# Editing a minibinder against a DinB-like protein

The target was a DinB-like domain-containing protein from Paenibacillus. The surface covered by the 64-residue binder consisted largely of loops rich in proline and other nonpolar residues, bordered by helices bearing arginine and histidine.

Target sequence: MLHPNTIKVREQIWNFAGSLDEPILNEHARPDQWTIAQVMEHLYLMETAITDRLAHTIQQDEPTPAPVSGATATPSFHLTLDRSRHIPAPPAMVPADKHLTLTELRARLDRSRSRLEETIQTASSEDLHLKTMNHPVFGPLTLEEWNEFIGLHEQRHLEQMKEIHAALTAAD

Starting binder: MDFDFSKLTEREQELLILAVETYSEAFANGEDFSVDEFRPIASPEMVEKLKEIFWDYMTDKGLL

Predicted structure:
Amino acid sequence: MLHPNTIKVREQIWNFAGSLDEPILNEHARPDQWTIAQVMEHLYLMETAITDRLAHTIQQDEPTPAPVSGATATPSFHLTLDRSRHIPAPPAMVPADKHLTLTELRARLDRSRSRLEETIQTASSEDLHLKTMNHPVFGPLTLEEWNEFIGLHEQRHLEQMKEIHAALTAAD
Amino acid sequence: MDFDFSKLTEREQELLILAVETYSEAFANGEDFSVDEFRPIASPEMVEKLKEIFWDYMTDKGLL
């Protein structure tokens, strides 16, 4: 069952987005910042990626082991750094569309949410409490903790969208 | 929300760039990643600092 806070936050996002004038969704408050629509597309990309990993982890027969230091990190490191390089954006989590309507965003986010709900329903209580996936900062989280994390992630981005809106409506 | 790269040491900048690149590749491939995997090349204190820097950078960019 999807975490109650994750359900609540998505409802808050729709209440917020539904209150906006259509052009505001796709307007940049600053040239180097995402639009509200792009933040919402990012939520879709993240939910899709997390759902893919959840589905994979649920299908495994054994609990996912904690990361083993040194074994997996060393082969993927290229230690030569070019100081003229800027930090690349992670392409899979970066919104690519320059303009999205609320109708398109709803279709995407409803699809990713339905898939997340179906995926969690396939999990046993044992899957949810014993299997883990790594968060890049917090380390291993159980699948039940990931169920709640999706809502916390969306809540942070709802605050970001409200800041973009405030900047657009306070402008000059 | 304004992350300031120039306030980092050269080593911190190198590790942040590597962590972002490694996470981006892992995310794209549906693979596991944690900043803790940097323990072979960074002190425990530096790994904890890297988690803070990584979080600050990624949230400033809206990526977490």

The binder's first helix lay along the target loop from I87 to M93, while its middle segment and third helix met the target's N134 to F138. All structures and binding outcomes described here were computed, not measured. Each mutant was made by editing the best binder so far, called the reference.

## 1. D2->K/S24->F

Binder D2 formed a salt bridge with target R30, and S24, in the first helix, touched target P90. The pair was predicted to weaken binding and was dropped. F24 spread over target P88, A89, P90 and M93, but K2 lost the salt bridge. Neither edit could be blamed individually.

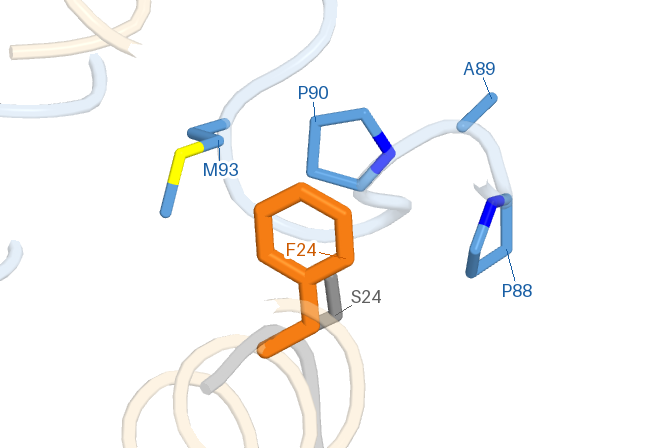
S24->F beside target P88, A89, P90 and M93, with the old side chain gray, the new one orange and target residues blue. The close-ups each come from a single predicted structure, whose polar contacts are dashed; some don't hold up in repeat predictions, and the text doesn't count them.

## 2. D2->K/V20->I/L64->F

Binder D2 paired with target R30, V20 rested on target I87, and the terminal L64 made backbone hydrogen bonds to target R156 and H157. The mutant was modelled as roughly equivalent to the reference, which stayed. I20 moved to target P88 and F64 added packing on target H135 and P136, perhaps offsetting the lost salt bridge.

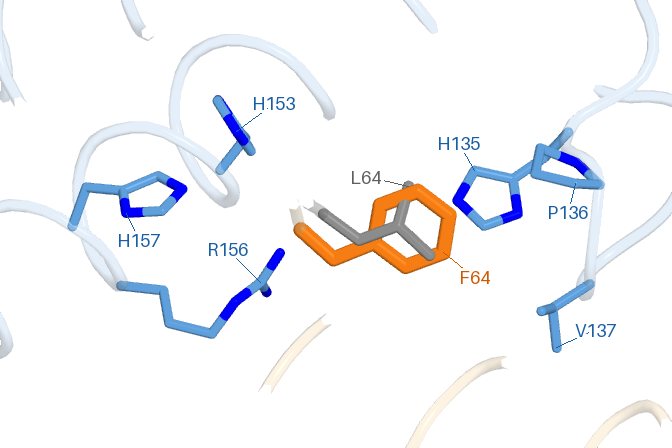
L64->F among target H135, P136, R156 and H157.

## 3. V35->L/L64->F

Binder V35, in the second helix, shared a backbone hydrogen bond with target P136, while L64 bonded to target R156 and H157. The edits appeared to improve computed binding, and this mutant became the reference.

In a shifted pose, L35 kept the backbone bond and also packed against target P136, while F64 met target M93, H135 and P136. Enclosing the proline between larger nonpolar side chains probably helped, although the shift changed other contacts too.

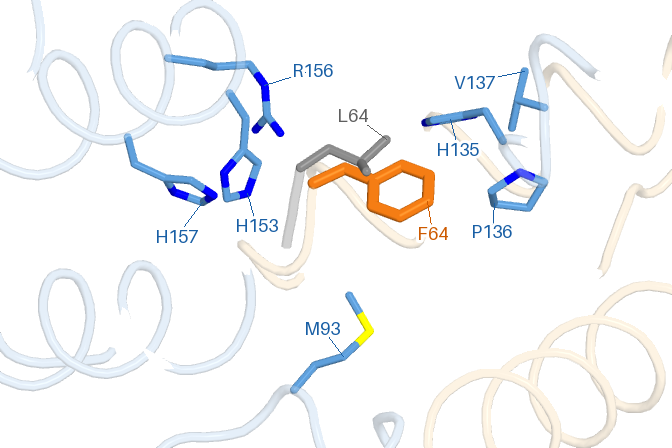
L64->F beside target M93, H135, P136 and R156.

## 4. D2->S/V20->I/A28->V

Binder D2 now had no steady partner, V20 touched target I87 and P90, and A28 grazed target A92. These edits were predicted to weaken binding and were discarded. The pose moved, I20 lost its hold, and binder L16 and Y57 parted from target I87. A looser fit along that loop may explain the decline.

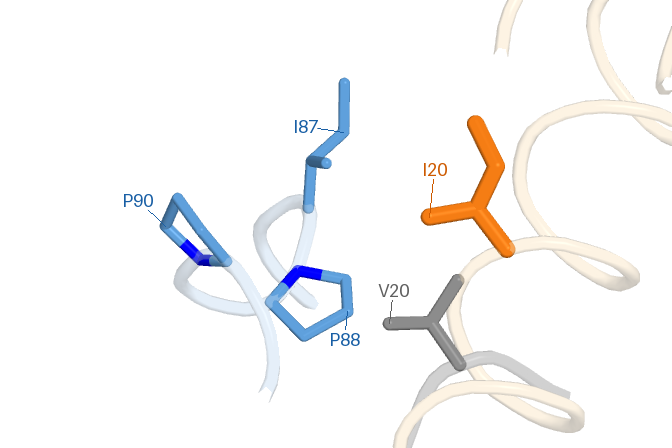
V20->I near target I87, P88 and P90.

## 5. D2->K/S24->F

In this reference, binder D2 was free and S24 still touched target P90. The mutant was modelled as a poorer binder than the reference and was set aside. F24 covered target A89, P90, P91 and M93, but the pose shifted and binder L16 and Y57 again left target I87. The local gain may have cost packing elsewhere.

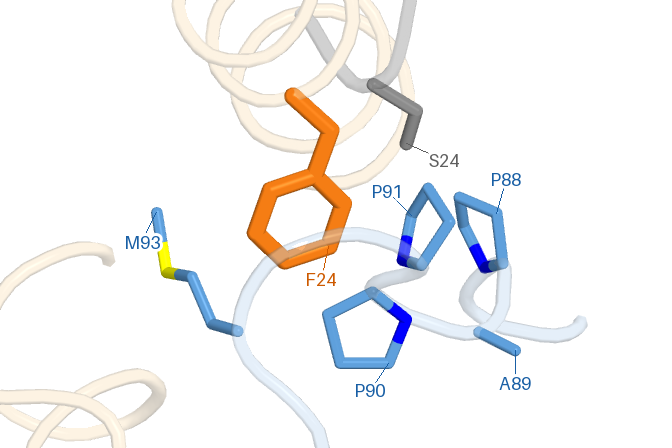
S24->F beside target A89, P90, P91 and M93.

## 6. M1->R/D2->W

Neither of the binder's first two residues held a lasting contact. The edits appeared to have essentially no effect on predicted binding, so the reference stood. R1 and W2 found no partners either, suggesting that bulk at this end had nothing to grip.

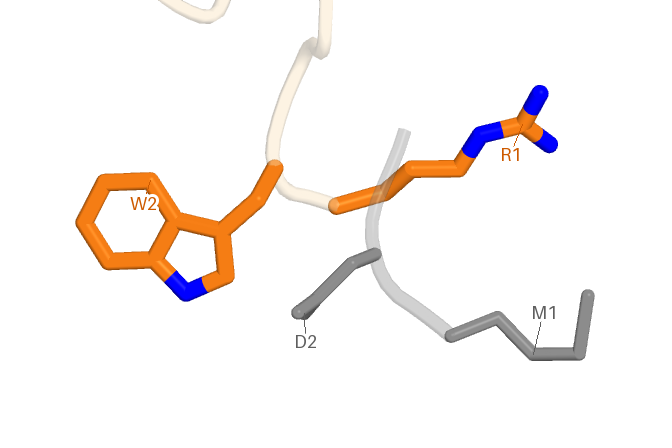
M1->R/D2->W, with the old binder laid onto the new pose and no target residue close enough to draw.

## 7. D2->K/E21->Q/E37->Q

Binder D2, E21 in the first helix and E37 in the second all lacked steady contacts. Together the edits were predicted to strengthen binding, and all were carried forward.

Q21 and binder L18 now packed against target F77, while K2 and Q37 remained free. Glutamine is about the size of glutamate but uncharged, so it may have been easier to place near a nonpolar surface. The binder's reduced negative charge could also have contributed.

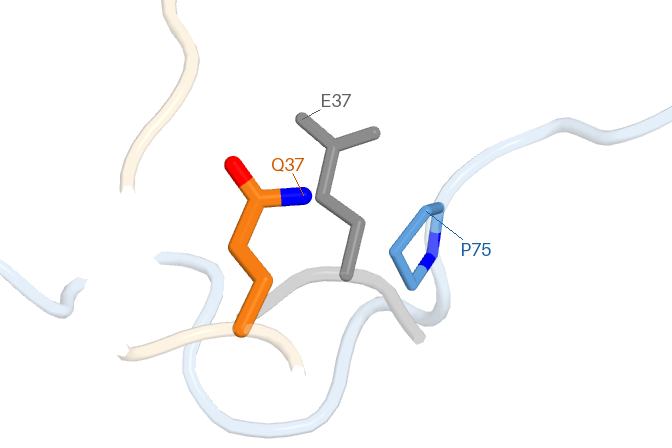
E37->Q near target P75.

## 8. T59->V/F64->L

Binder T59, in the third helix, touched target R156, and F64 lay against target M93, H135 and P136. The computed result was a poorer binder than the reference, which was retained. V59 still touched target R156, whereas L64 made backbone bonds without the ring's packing. That loss was the likelier cause, though it was not isolated.

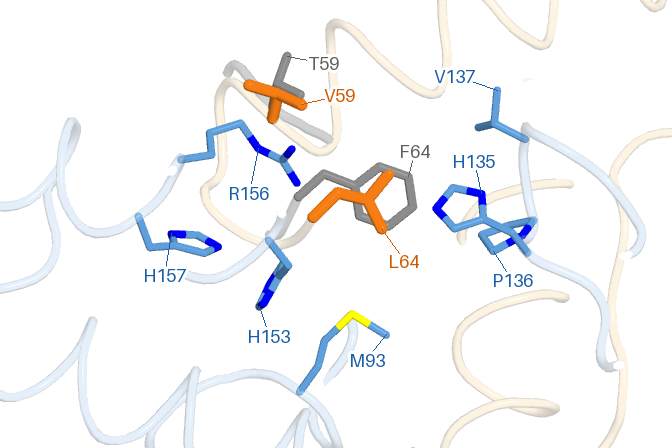
T59->V/F64->L beside target M93, H135, P136 and R156.

## 9. F33->L/Y57->K

Binder F33, in the loop after the first helix, rested on target P136, and Y57, in the third helix, on target I87. The edits appeared to impair predicted binding severely and were rejected. No reliable pose emerged, so new contacts could not be assigned. Removing both rings may have undermined the hold on both target loops.

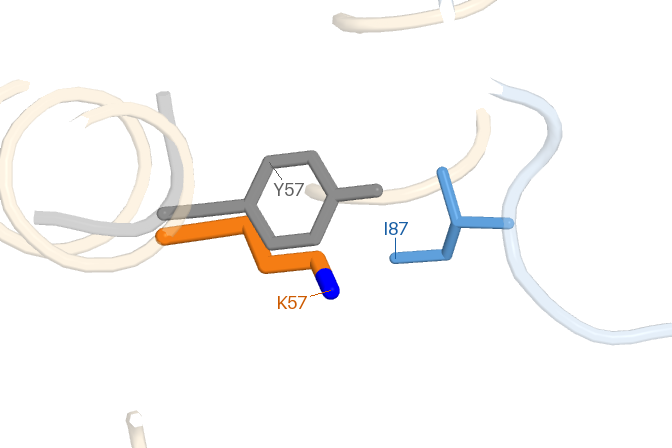
Y57->K near target I87, with the mutant laid onto the earlier design's pose.

## 10. K51->R/T59->E

In the binder's third helix, K51 brushed target V137 and T59 touched target R156. The pair was predicted to weaken binding greatly and was dropped. Yet R51 hydrogen-bonded to the backbone of target V137, and binder E59 and E14 formed salt bridges with target R156 and R83, respectively. These contacts did not explain the result.

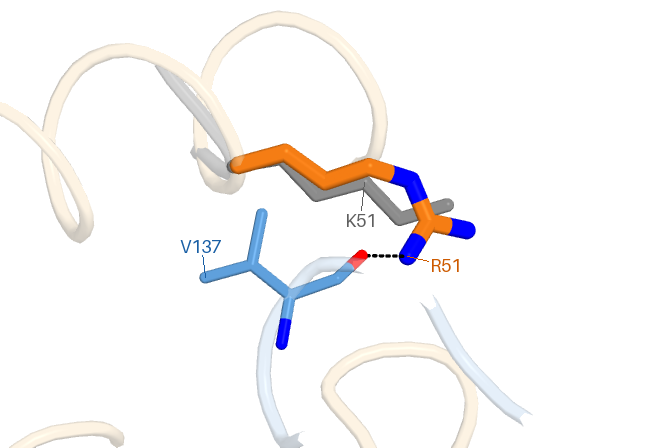
K51->R beside target V137.

## 11. S24->F/I53->L

Binder S24 touched target P90, while I53, in the third helix, had no steady partner. Relative to the reference, the mutant was modelled as a better binder, and it took over that role.

F24 lay across target I87, P88, A89, P90 and M93. L53 remained off the interface, while binder I17 gained target L79 and K51 gained target V137. Because S24->F had also been part of poorer mutants, its value probably depended on its surroundings, which now included Q21, Q37 and L53.

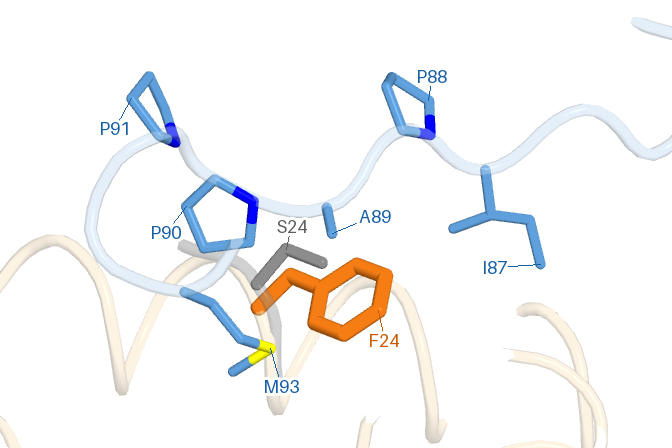
S24->F along target I87 to P91 and M93.

## 12. V20->F/Q37->S/L63->Y

Binder V20 touched target I87, Q37 skimmed target P67 to G70, and L63 packed against target W34 and M93. The edits appeared to make little difference to computed binding and were not kept. F20 added target P88 and Y63 added target V94, but binder I17 and F24 lost target I87. The larger rings seemed mainly to redistribute the packing.

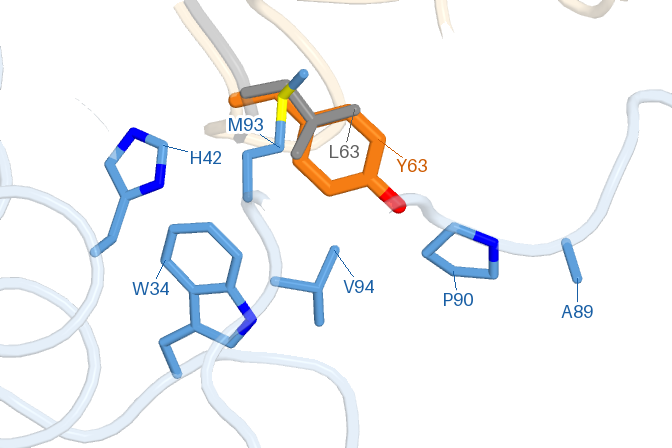
L63->Y among target W34, H42, M93 and V94.

## 13. Q21->E/Q37->E

Binder Q21 lightly touched target H78, L79 and I87, and Q37 skimmed target P67 to G70. Restoring the glutamates was predicted to weaken binding sharply, so the glutamines stayed.

The pose shifted, E21 had no steady contact, and E37 only grazed target A73. Binder Q13 lost its hydrogen bond to target R85, and I17 left target L79 and I87. Since size hardly changed, negative charge at one or both positions was the likely problem.

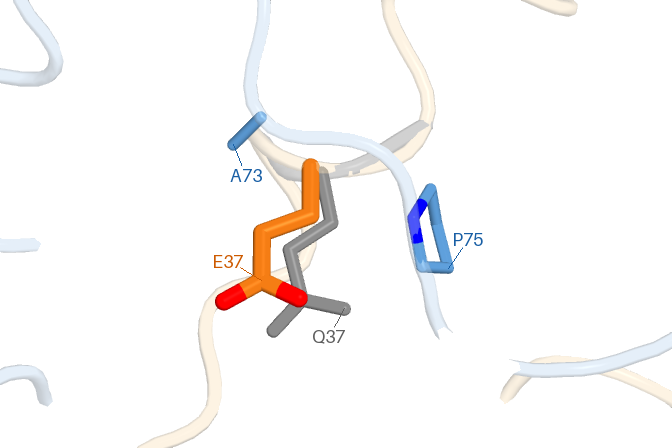
Q37->E near target A73 and P75, with the old binder laid onto the new pose.

## 14. K2->S/D60->E

Neither binder K2 nor D60, in the third helix, touched the target consistently. The mutant was modelled as a far poorer binder than the reference and was discarded. The new residues also lacked partners, although binder F24 lost target I87 and P88. Removing a positive charge may have mattered, but the contacts gave no clear reason for so large a fall.

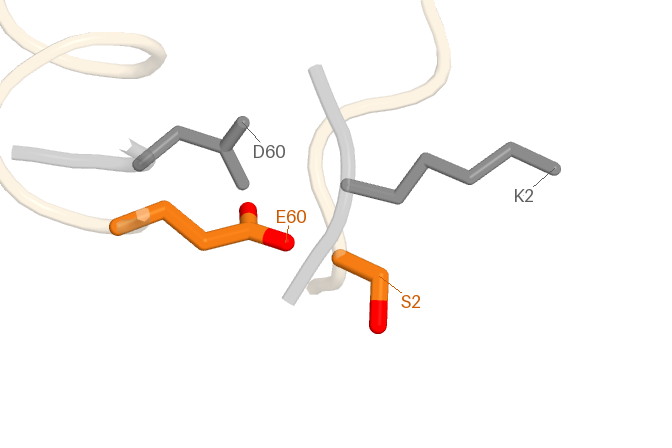
K2->S/D60->E, with no target residue close enough to draw.

## 15. F27->Q/Q37->I

Binder F27, in the first helix, sat among target M46, A49, A92 and M93, while Q37 lay at the edge of target P67 to G70. The edits appeared to impair predicted binding greatly and were rejected. In a shifted pose, Q27 merely brushed target M93 and I37 had no partner. A polar amide was probably a poor substitute for a ring on this nonpolar patch.

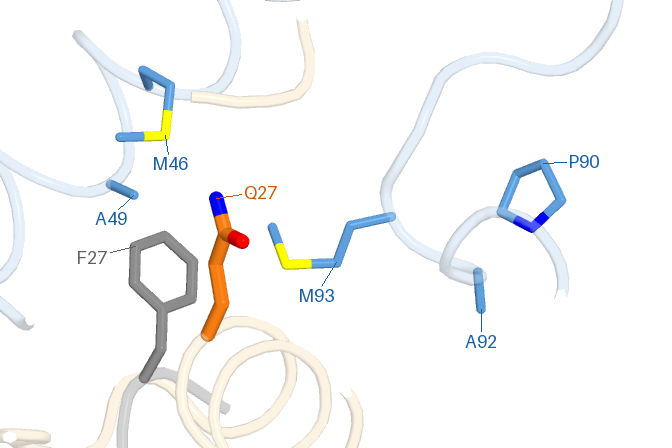
F27->Q among target M46, A49, A92 and M93.

## 16. F5->L/I41->V

The binder loop residues F5 and I41 rested on target R85 and T72, respectively. Shrinking both was predicted to weaken binding, and the reference stood. L5 kept its partner, but V41 did not, and binder L63 lost its backbone bond to target H42. The shorter valine may have lacked the necessary reach.

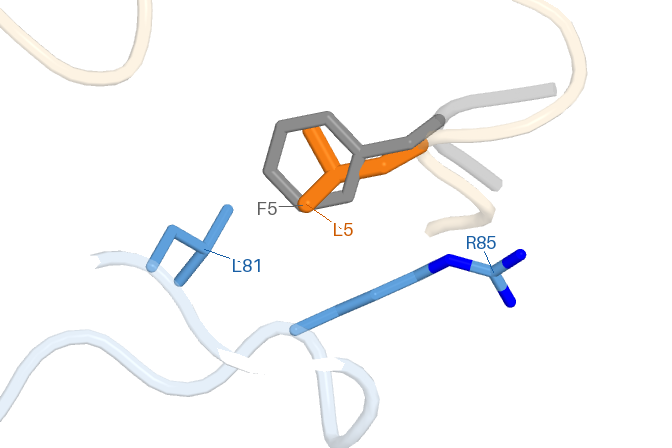
F5->L near target L81 and R85.

## 17. Q21->I/E31->R/L35->F

Binder Q21 grazed target H78, L79 and I87, E31 grazed target R53, and L35 packed against target P136 and V137. The computed result was a much poorer binder than the reference, and it was dropped. No trustworthy pose was found. Crowding by F35 or repulsion between R31 and target R53 was plausible, but I21 could not be excluded.

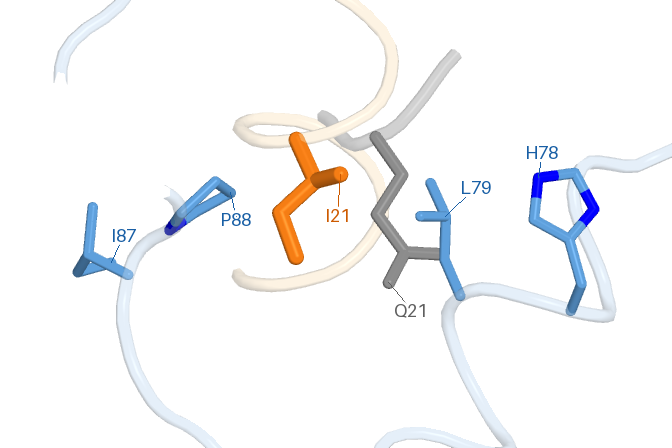
Q21->I near target H78, L79, I87 and P88.

## 18. F24->H/F64->M

Binder F24 covered target I87 to P90 and M93, and F64 lay on target H135 and P136. The edits appeared to impair modelled binding, so both phenylalanines stayed. H24 no longer packed against target I87 or P88, and M64 made only glancing contacts. Both sites probably suited a broad nonpolar ring, though their contributions were not separated.

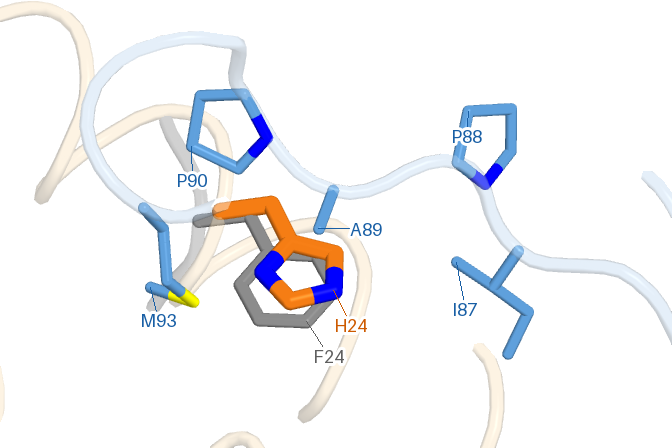
F24->H beside target I87 to P90 and M93.

## The final design and what the target wants

Mutant 11 was the best overall and was predicted to bind far better than the start, with a confidently modelled interface. It carried D2->K/E21->Q/S24->F/V35->L/E37->Q/I53->L/L64->F.

Final binder: MKFDFSKLTEREQELLILAVQTYFEAFANGEDFSLDQFRPIASPEMVEKLKELFWDYMTDKGLF

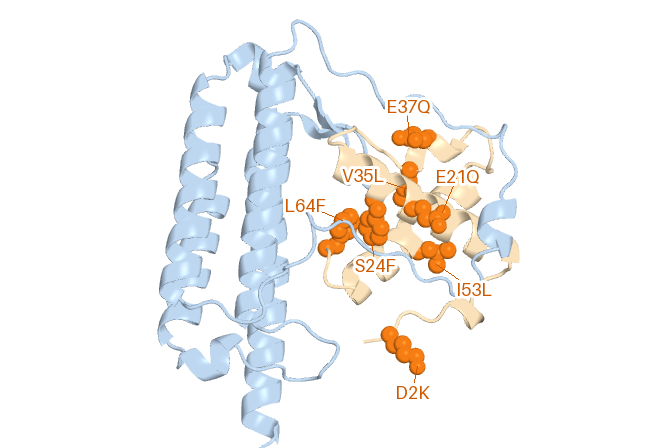
The final complex, with the target pale blue, the binder pale orange and side chains that differ from the start as orange spheres.

The predictions favored nonpolar coverage of two target loops. Binder I17, V20, Y23, F24, F27 and L63 covered the target's I87 to M93, with F27 also reaching target M46 and A49. Binder Y23, F33, L35, F54, W55 and F64 surrounded the target's H135 to F138. The preferred combinations had phenylalanine at binder positions 24, 27, 33 and 64 and leucine at 35, although F24 was favored only alongside Q21 and Q37.

Polar contacts framed this packing. Binder D32 bonded to target R53 and N134, Q13 to target R85, and the backbones of L35 and L63 to target P136 and H42. D32 and Q13 were never edited, so their importance was inferred from structure alone.

The predictions favored neutral glutamine over glutamate at binder positions 21 and 37, and every mutant that made the binder more negative fared far worse. They also argued against replacing interface rings with smaller or polar side chains, and against trusting a new salt bridge or extra bulk to help. Because edits always came in groups, these preferences were firmer for combinations than for any single residue.